The target was a DUF1871 family protein from Chengkuizengella, or possibly one domain of it. Its binding site spanned loops and neighbouring helices, where acidic side chains lay beside nonpolar ones. All structures and effects on binding described here were computed rather than measured.

Target sequence: MDKKLNILTEIINEWDPANLFPDAPENEYGSEISSIIEILYNVNTPTELAREIQSIFNKAFSWDFNEDHFIIISNKIWSQMK

Starting minibinder, 66 residues: MSFEEVLNILREKKGKLRPAVIVKFLRELEEDVPEEYRPKIDLIIFQVKQGLLTDDEIEEKVKELQ

Co-folded model of the target and the binder:
């Protein structure tokens, strides 16, 4: 099992920015998580990661998520995966 | 959420909402309406989760509850 995938899933599901749990299945954010994994290799700062995560989620849900939360979640991901 | 708010979202975002988001809005509706509506809303939620309804059918079923 890919430890990075597991760590990221736990972080994103705990965050639950669209408030989908507990109704949604555990893999509900799987598409967004896969997109984050694809860009992790190419970002050099938590600020860049936050922007990418925001772009991924805003596009996936067609709405504007709270910008303050993206840097918080990016820092958490960075500390556990970089 | 009210019936009117849910119907407006379904119309405005037609084809753009994933099932889990629709279920979220239906749960919020369920919390704000008389308890007699809850079994009917639960059925719609089940059908949405099973992929049994088009966006148009979901809207129509919500309208029919009013």
């Amino acid at each position: 099992m890919d430890k990075k995938l597991n760590i990221l899933t736990e972080i994103i599901n705990e965050w639950d920015p669209a408030n989908l749990f507990p109704d949604a299945p555990e893999n509900e954010y799987g598409s967004e998580i896969s997109s984050i994994i694809e860009i992790l290799y190419n970002v050099n700062t938590p600020t860049e990661l936050a922007r990418e995560i925001q772009s991924i989620f805003n596009k996936a849900f067609s709405w504007d998520f709270n910008e303050d939360h993206f840097i918080i979640i990016s820092n958490k991901i960075w500390s556990q995966m970089k | 959420m009210s019936f009117e708010e849910v119907l407006n979202i379904l119309r405005e975002k037609k084809g753009k909402l994933r099932p889990a988001v629709i279920v979220k809005f239906l749960r919020e509706l369920e919390e704000d309406v008389p308890e007699e509506y809850r079994p009917k809303i639960d059925l719609i939620i089940f059908q949405v989760k099973q992929g049994l309804l088009t966006d148009d059918e979901i809207e129509e079923k919500v309208k029919e509850l009013q």

In the starting model, the binder's loop residue Arg18 formed salt bridges with target Glu28 and Glu32, hydrogen-bonded to the Glu28 backbone and rested against target Phe61. Binder Arg27 in helix 2 and Lys49 in helix 3 paired with target Asp23. Ala20, Val21, Val23 and Lys24 of the binder's helix 2 supplied packing, and its Lys13 reached target Ser62. Each variant was made from, and compared with, the best design so far, termed the baseline.

The first variant combined Arg18Leu, Arg27Tyr and Lys49His, replacing the binder's partners for target Glu28, Glu32 and Asp23. Its predicted interaction with the target suffered greatly. No reliable bound arrangement emerged, plausibly because the salt bridges were gone, although the loss could not be assigned to any single change.

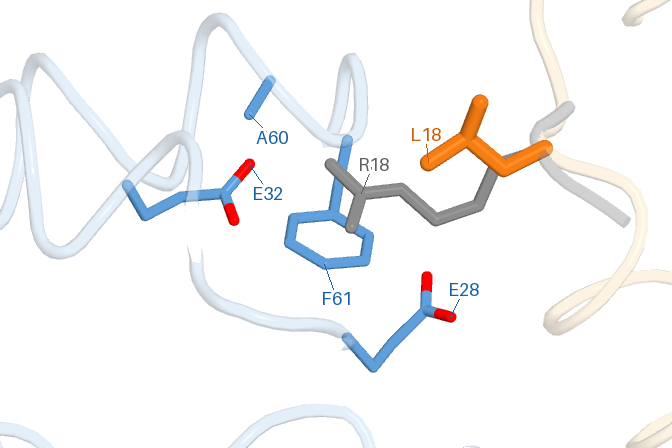
Arg18Leu is overlaid on the baseline pose near target Glu28, Glu32, Ala60 and Phe61, with the old side chain gray, the new one orange and target residues blue. These views use one predicted model apiece and draw its polar contacts as dashes; some don't hold up in repeat predictions, and the text doesn't count them.

Arg18Ile, Arg27Gly and Lys49Phe replaced the same basic residues facing the target's acids. Together they were expected to weaken binding severely. The binder could not be placed with confidence. None of the new residues carried a positive charge, and glycine may also have destabilized helix 2.

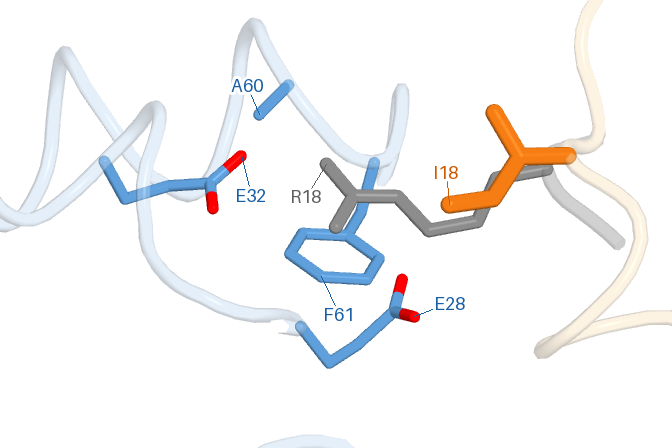
Arg18Ile is overlaid on the baseline pose beside target Glu28, Glu32, Ala60 and Phe61.

Ile9Leu altered a helix 1 residue with no steady target contact, while Arg18Lys and Lys49Arg exchanged the basic groups facing the target's glutamates and Asp23, respectively. With these changes, predicted engagement was greatly impaired. The binding geometry became uncertain although charge was conserved, suggesting that side-chain shape and reach also mattered.

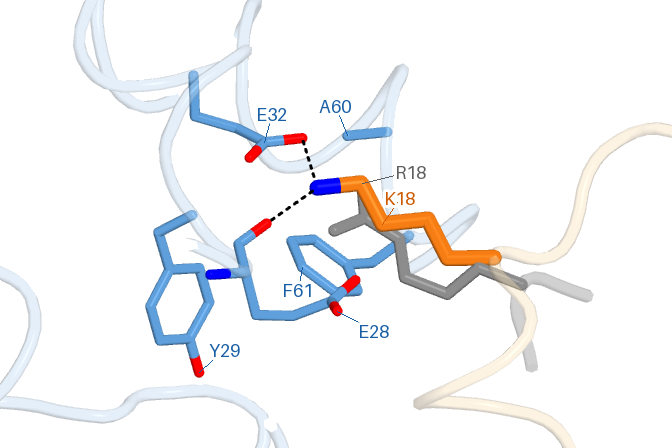
Arg18Lys is shown with target Glu28, Tyr29, Glu32, Ala60 and Phe61.

Arg18Glu alone reversed the charge facing target Glu28 and Glu32. It left the binder's modelled hold far looser than the baseline's, with no dependable pose. A carboxylate here probably replaced attraction with repulsion, and it could not donate the hydrogen bond to the target backbone.

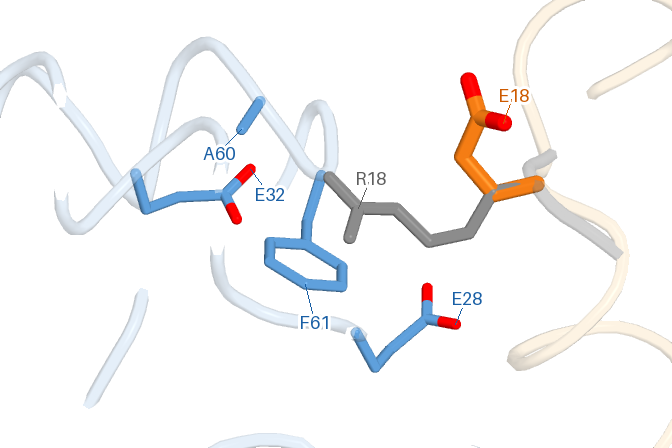
Arg18Glu is superimposed on the baseline pose near target Glu28, Glu32, Ala60 and Phe61.

Ala20Ile changed a residue lying against target Leu20 and Glu28, and came with Val23Ala and Lys49Pro at positions touching target Asp23. For this mutant, computed binding was sharply diminished. New contacts could not be assigned. Proline removed a salt bridge and may have distorted helix 3, but its effect was not isolated.

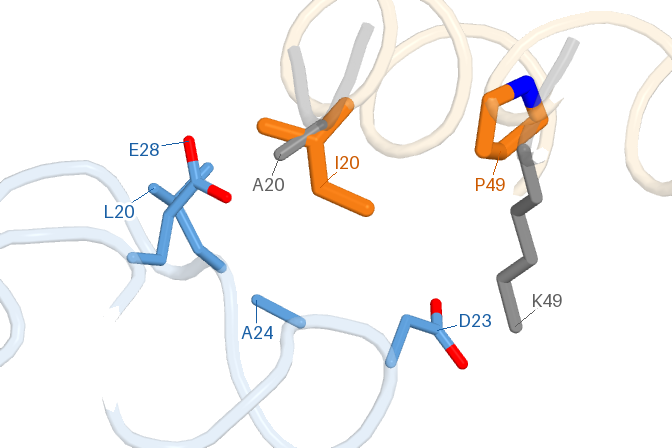
Ala20Ile and Lys49Pro are shown with target Leu20, Asp23, Ala24 and Glu28.

Lys49Glu replaced the lysine that both lay against target Asp23 and formed a salt bridge with it. With this change in the binder, predicted affinity fell. The complex was no longer well defined, consistent with turning an ion pair into neighbouring negative charges.

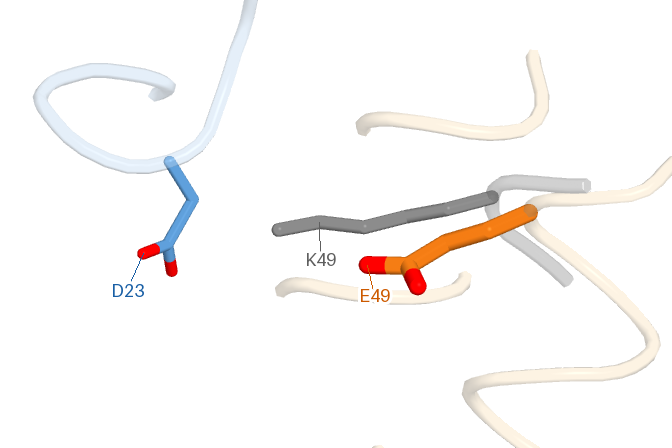
Lys49Glu is shown with target Asp23.

Ala20Tyr put an aromatic ring in helix 2 where a methyl group had met target Leu20 and Glu28. The predicted interaction benefited, and this variant became the baseline. Binder Tyr20 gave up target Leu20, kept Glu28 and gained Asp23, Ala24 and Pro25. Its broad face probably covered loop surface that alanine could not reach, and aromatic rings often pack well against proline.

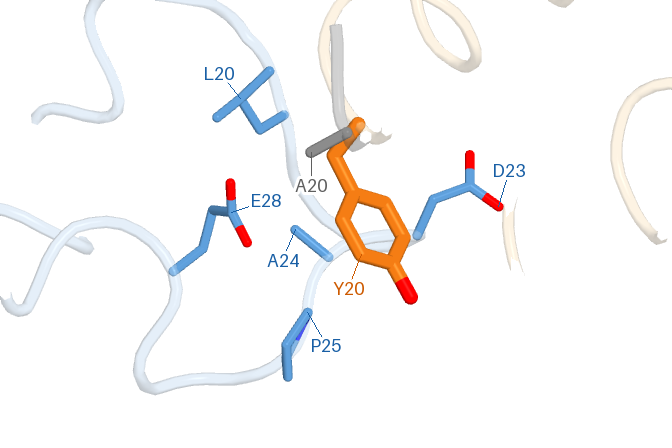
Ala20Tyr is shown with target Leu20, Asp23, Ala24, Pro25 and Glu28.

Lys13Met replaced the helix 1 residue that hydrogen-bonded to the backbone of target Ser62. It came with Lys16Leu in a loop and Val48Ile in helix 3, where neither old residue had a steady target contact. The set was expected to improve binding and was carried forward. Binder Met13 only grazed target Phe61 and Ser62, binder Leu16 brushed that same serine, and Ile48 made no lasting contact. The hydrogen bond thus appeared dispensable, but such light contacts did not explain the gain.

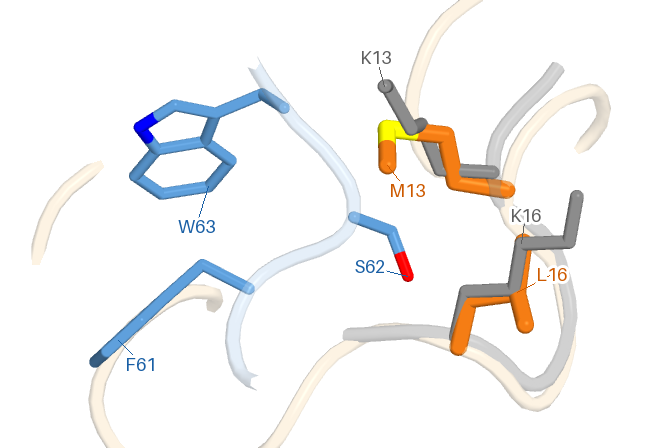
Lys13Met and Lys16Leu are shown with target Phe61, Ser62 and Trp63.

Arg18Ala trimmed the side chain that engaged target Glu28, Glu32 and Phe61. Once the binder took on this change, its predicted engagement was heavily impaired, and its position on the target became uncertain. Because alanine added neither bulk nor an opposing charge, the result pointed to the value of the arginine's own interactions.

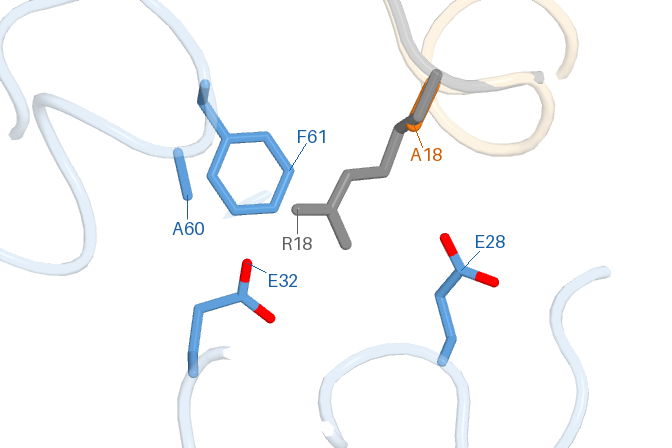
Arg18Ala is overlaid on the baseline pose beside target Glu28, Glu32, Ala60 and Phe61.

Lys49Tyr put a neutral ring in place of the lysine paired with target Asp23. It left the computed hold much looser than the baseline's. No trustworthy pose was obtained, and the tyrosine hydroxyl was presumably a poor substitute for a charged amine.

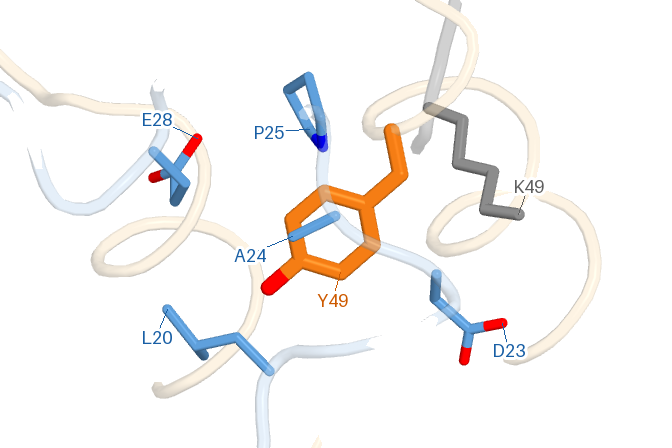
Lys49Tyr is shown with target Leu20, Asp23, Ala24, Pro25 and Glu28.

Leu16Tyr, Arg18Ile and Val23His altered residues that, respectively, brushed target Ser62, bridged the target glutamates and lay against target Asp23. Predicted binding of this mutant was greatly diminished, and its interface was unresolved. Losing the arginine could have sufficed, so little could be learned about the other changes.

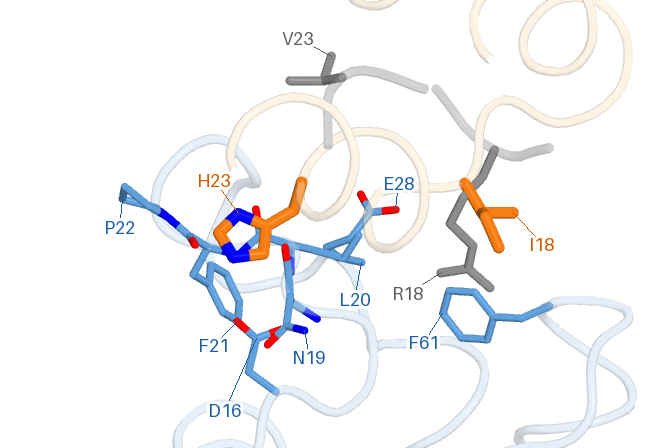
Val23His and Arg18Ile are overlaid on the baseline pose amid target residues including Asn19, Leu20, Phe21, Glu28 and Phe61.

Arg18Gln offered a neutral amide where arginine had met target Glu28, Glu32 and Phe61. With it in place, computed affinity fell steeply, and the binder had no well-defined placement. Glutamine can donate hydrogen bonds, but it probably lacked the charge and length needed to span the glutamates.

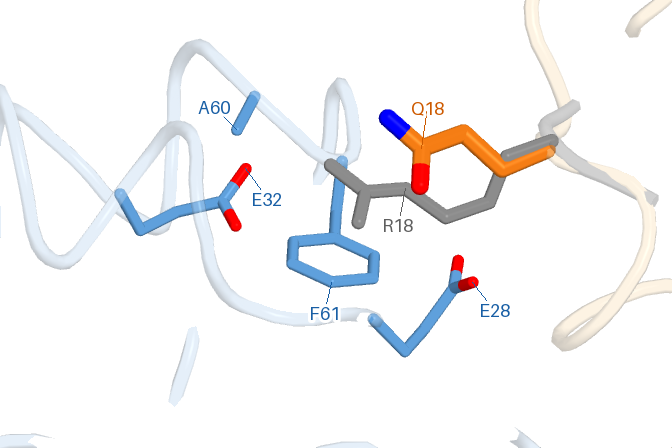
Arg18Gln is superimposed on the baseline pose near target Glu28, Glu32, Ala60 and Phe61.

Arg18Lys changed the partner of the target glutamates, Tyr20Ser removed the ring beside target Pro25, and Lys24Gln replaced a residue resting on target Ala18 and Asn19. The modelled interaction of this combined variant suffered badly. Its contacts could not be established. Lysine may have failed to reproduce arginine's flat, multiply hydrogen-bonding guanidinium group, although Arg18Lys was again accompanied by other changes.

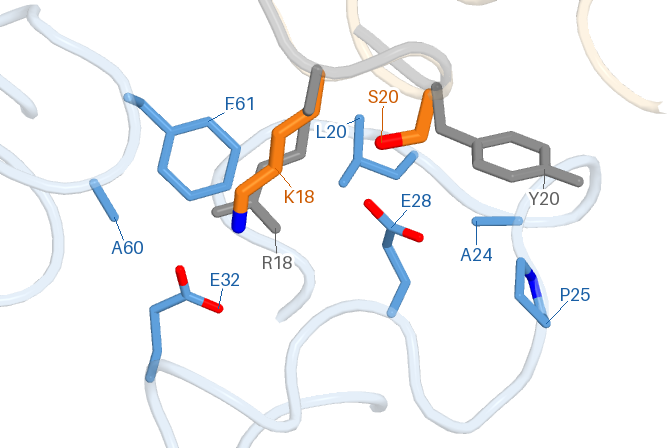
Tyr20Ser and Arg18Lys are overlaid on the baseline pose amid target residues including Leu20, Pro25, Glu28, Glu32 and Phe61.

Tyr20Gln alone replaced the ring that covered target Asp23, Ala24, Pro25 and Glu28. It was expected to weaken binding markedly. The glutamine touched target Leu20, Ala24, Pro25 and Glu28, but not Asp23. Binder Val23 and Lys49 also lost their packing against that aspartate, while binder Leu16 settled against target Ser62. The ring may therefore have helped seat its neighbours on the target loop in a way that a flexible amide could not.

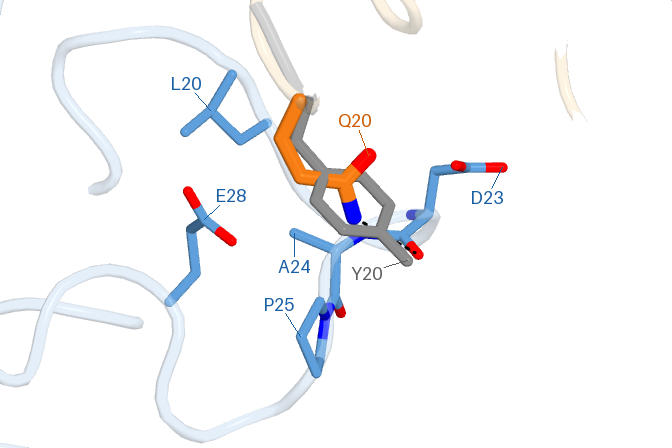
Tyr20Gln is shown with target Leu20, Asp23, Ala24, Pro25 and Glu28.

Phe25Tyr added a hydroxyl to a helix 2 residue with no persistent target contact. With this change, predicted engagement was enhanced, and the variant became the baseline. Binder Tyr25 likewise made no steady contact, and binder Val21 lost its packing against target Trp63. The contacts did not account for the improvement.

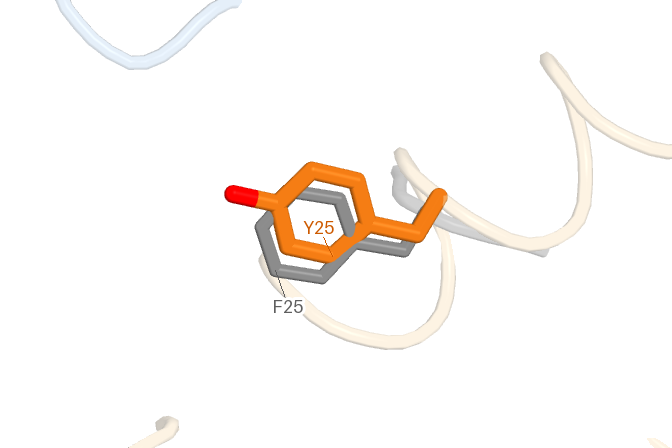
Phe25Tyr is shown with no target residue close enough to be drawn.

Leu16Arg changed the loop residue that brushed target Ser62, and Arg27Gln neutralized a salt-bridge partner of target Asp23. The pair left the predicted hold far looser than the baseline's, with no convincing bound arrangement. Net charge was unchanged, so the location of the charge may have mattered, although either change could have been responsible.

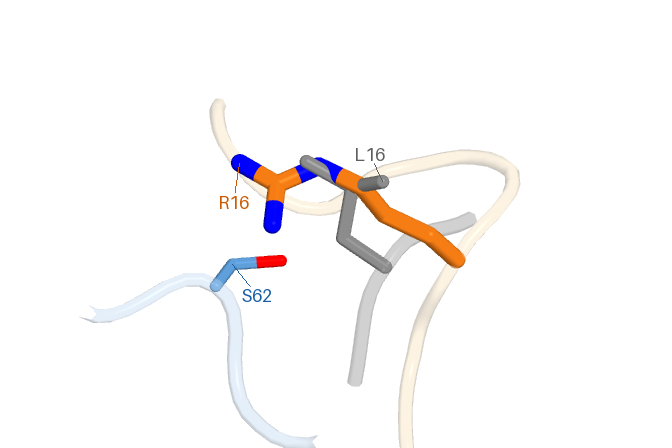
Leu16Arg is overlaid on the baseline pose beside target Ser62.

Lys49Tyr was tried again, now in the baseline carrying Phe25Tyr, where the lysine still paired with target Asp23. The mutant's computed binding was strongly diminished. As before, its pose was uncertain, supporting the inference that this position needed a positive charge.

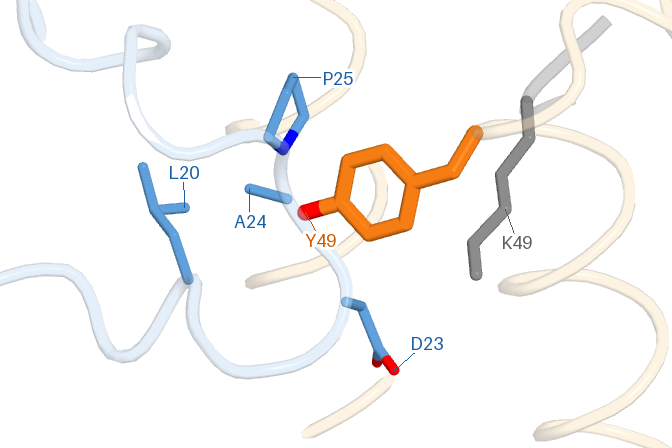
Lys49Tyr is shown with target Leu20, Asp23, Ala24 and Pro25.

Phe46Glu in helix 3 and Asp55Glu in helix 4 altered binder residues that had no steady contact with the target. When both were introduced, predicted affinity rose, and they were retained. Neither glutamate made a lasting target contact. An indirect effect on the binder's fold or surface was possible, but the interface offered no explanation, and the changes were not tested separately.

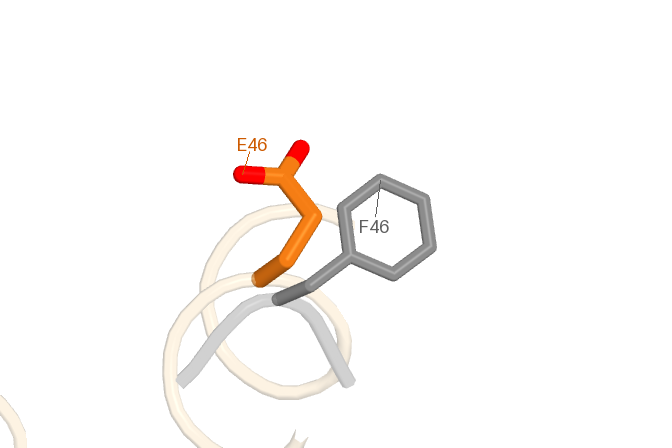
Phe46Glu is shown with no target residue near enough to be drawn.

Arg18Ala shortened the partner of target Glu28, Glu32 and Phe61, while Val23Ala and Ile45Val in helices 2 and 3 trimmed residues that pressed against and grazed target Asp23, respectively. The predicted interaction suffered severely, and no reliable complex was obtained. This agreed with the effect of Arg18Ala alone and left the contributions of the other changes unknown.

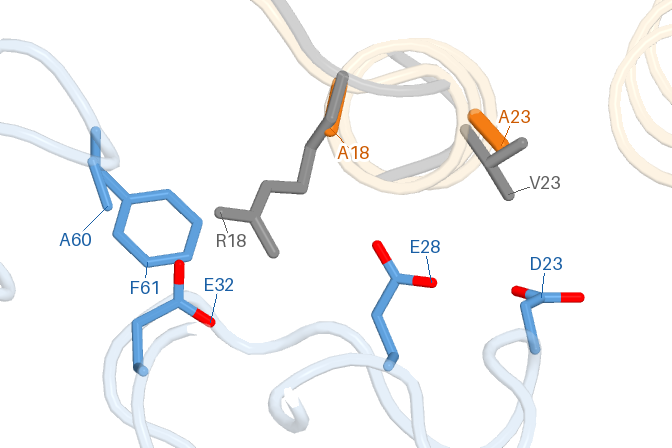
Arg18Ala and Val23Ala are overlaid on the baseline pose near target Asp23, Glu28, Glu32, Ala60 and Phe61.

The best design overall carried Lys13Met, Lys16Leu, Ala20Tyr, Phe25Tyr, Phe46Glu, Val48Ile and Asp55Glu. It was predicted to bind far better than the starting design, and its interface was modelled with confidence.

Final sequence: MSFEEVLNILREMKGLLRPYVIVKYLRELEEDVPEEYRPKIDLIIEQIKQGLLTEDEIEEKVKELQ

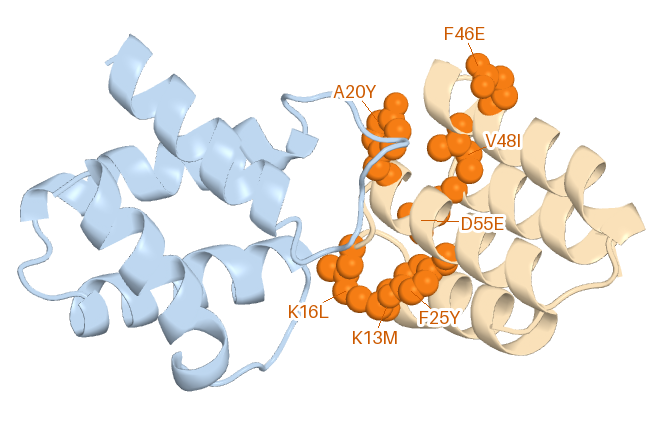
The final complex is shown with the target pale blue, the binder pale orange and the side chains that differ from the start as orange spheres.

The predictions favored a binder that met the target's acids with precisely placed positive charges. Arginine was preferred at binder position 18, where it engaged target Glu28, Glu32 and Phe61, and every variant lacking it fared far worse. Binder Lys49 and Arg27 paired with target Asp23, although only the lysine was tested by single changes. At binder position 20, a tyrosine lying across target Asp23, Ala24, Pro25 and Glu28 was favored over alanine or glutamine. Binder Val21, Val23 and Lys24 completed the packing against target Phe61, Asp23 and Asn19, respectively, but their individual requirements were not established.

The predictions argued against neutralizing or reversing the charges in those salt bridges, shrinking the binder's Tyr20, or assuming that lysine and arginine were interchangeable. Glycine and proline in the contacting helices appeared only in unfavorable combinations. Further gains came from changes at or beyond the edge of the interface, always with the salt bridges and the tyrosine on the target loop left in place.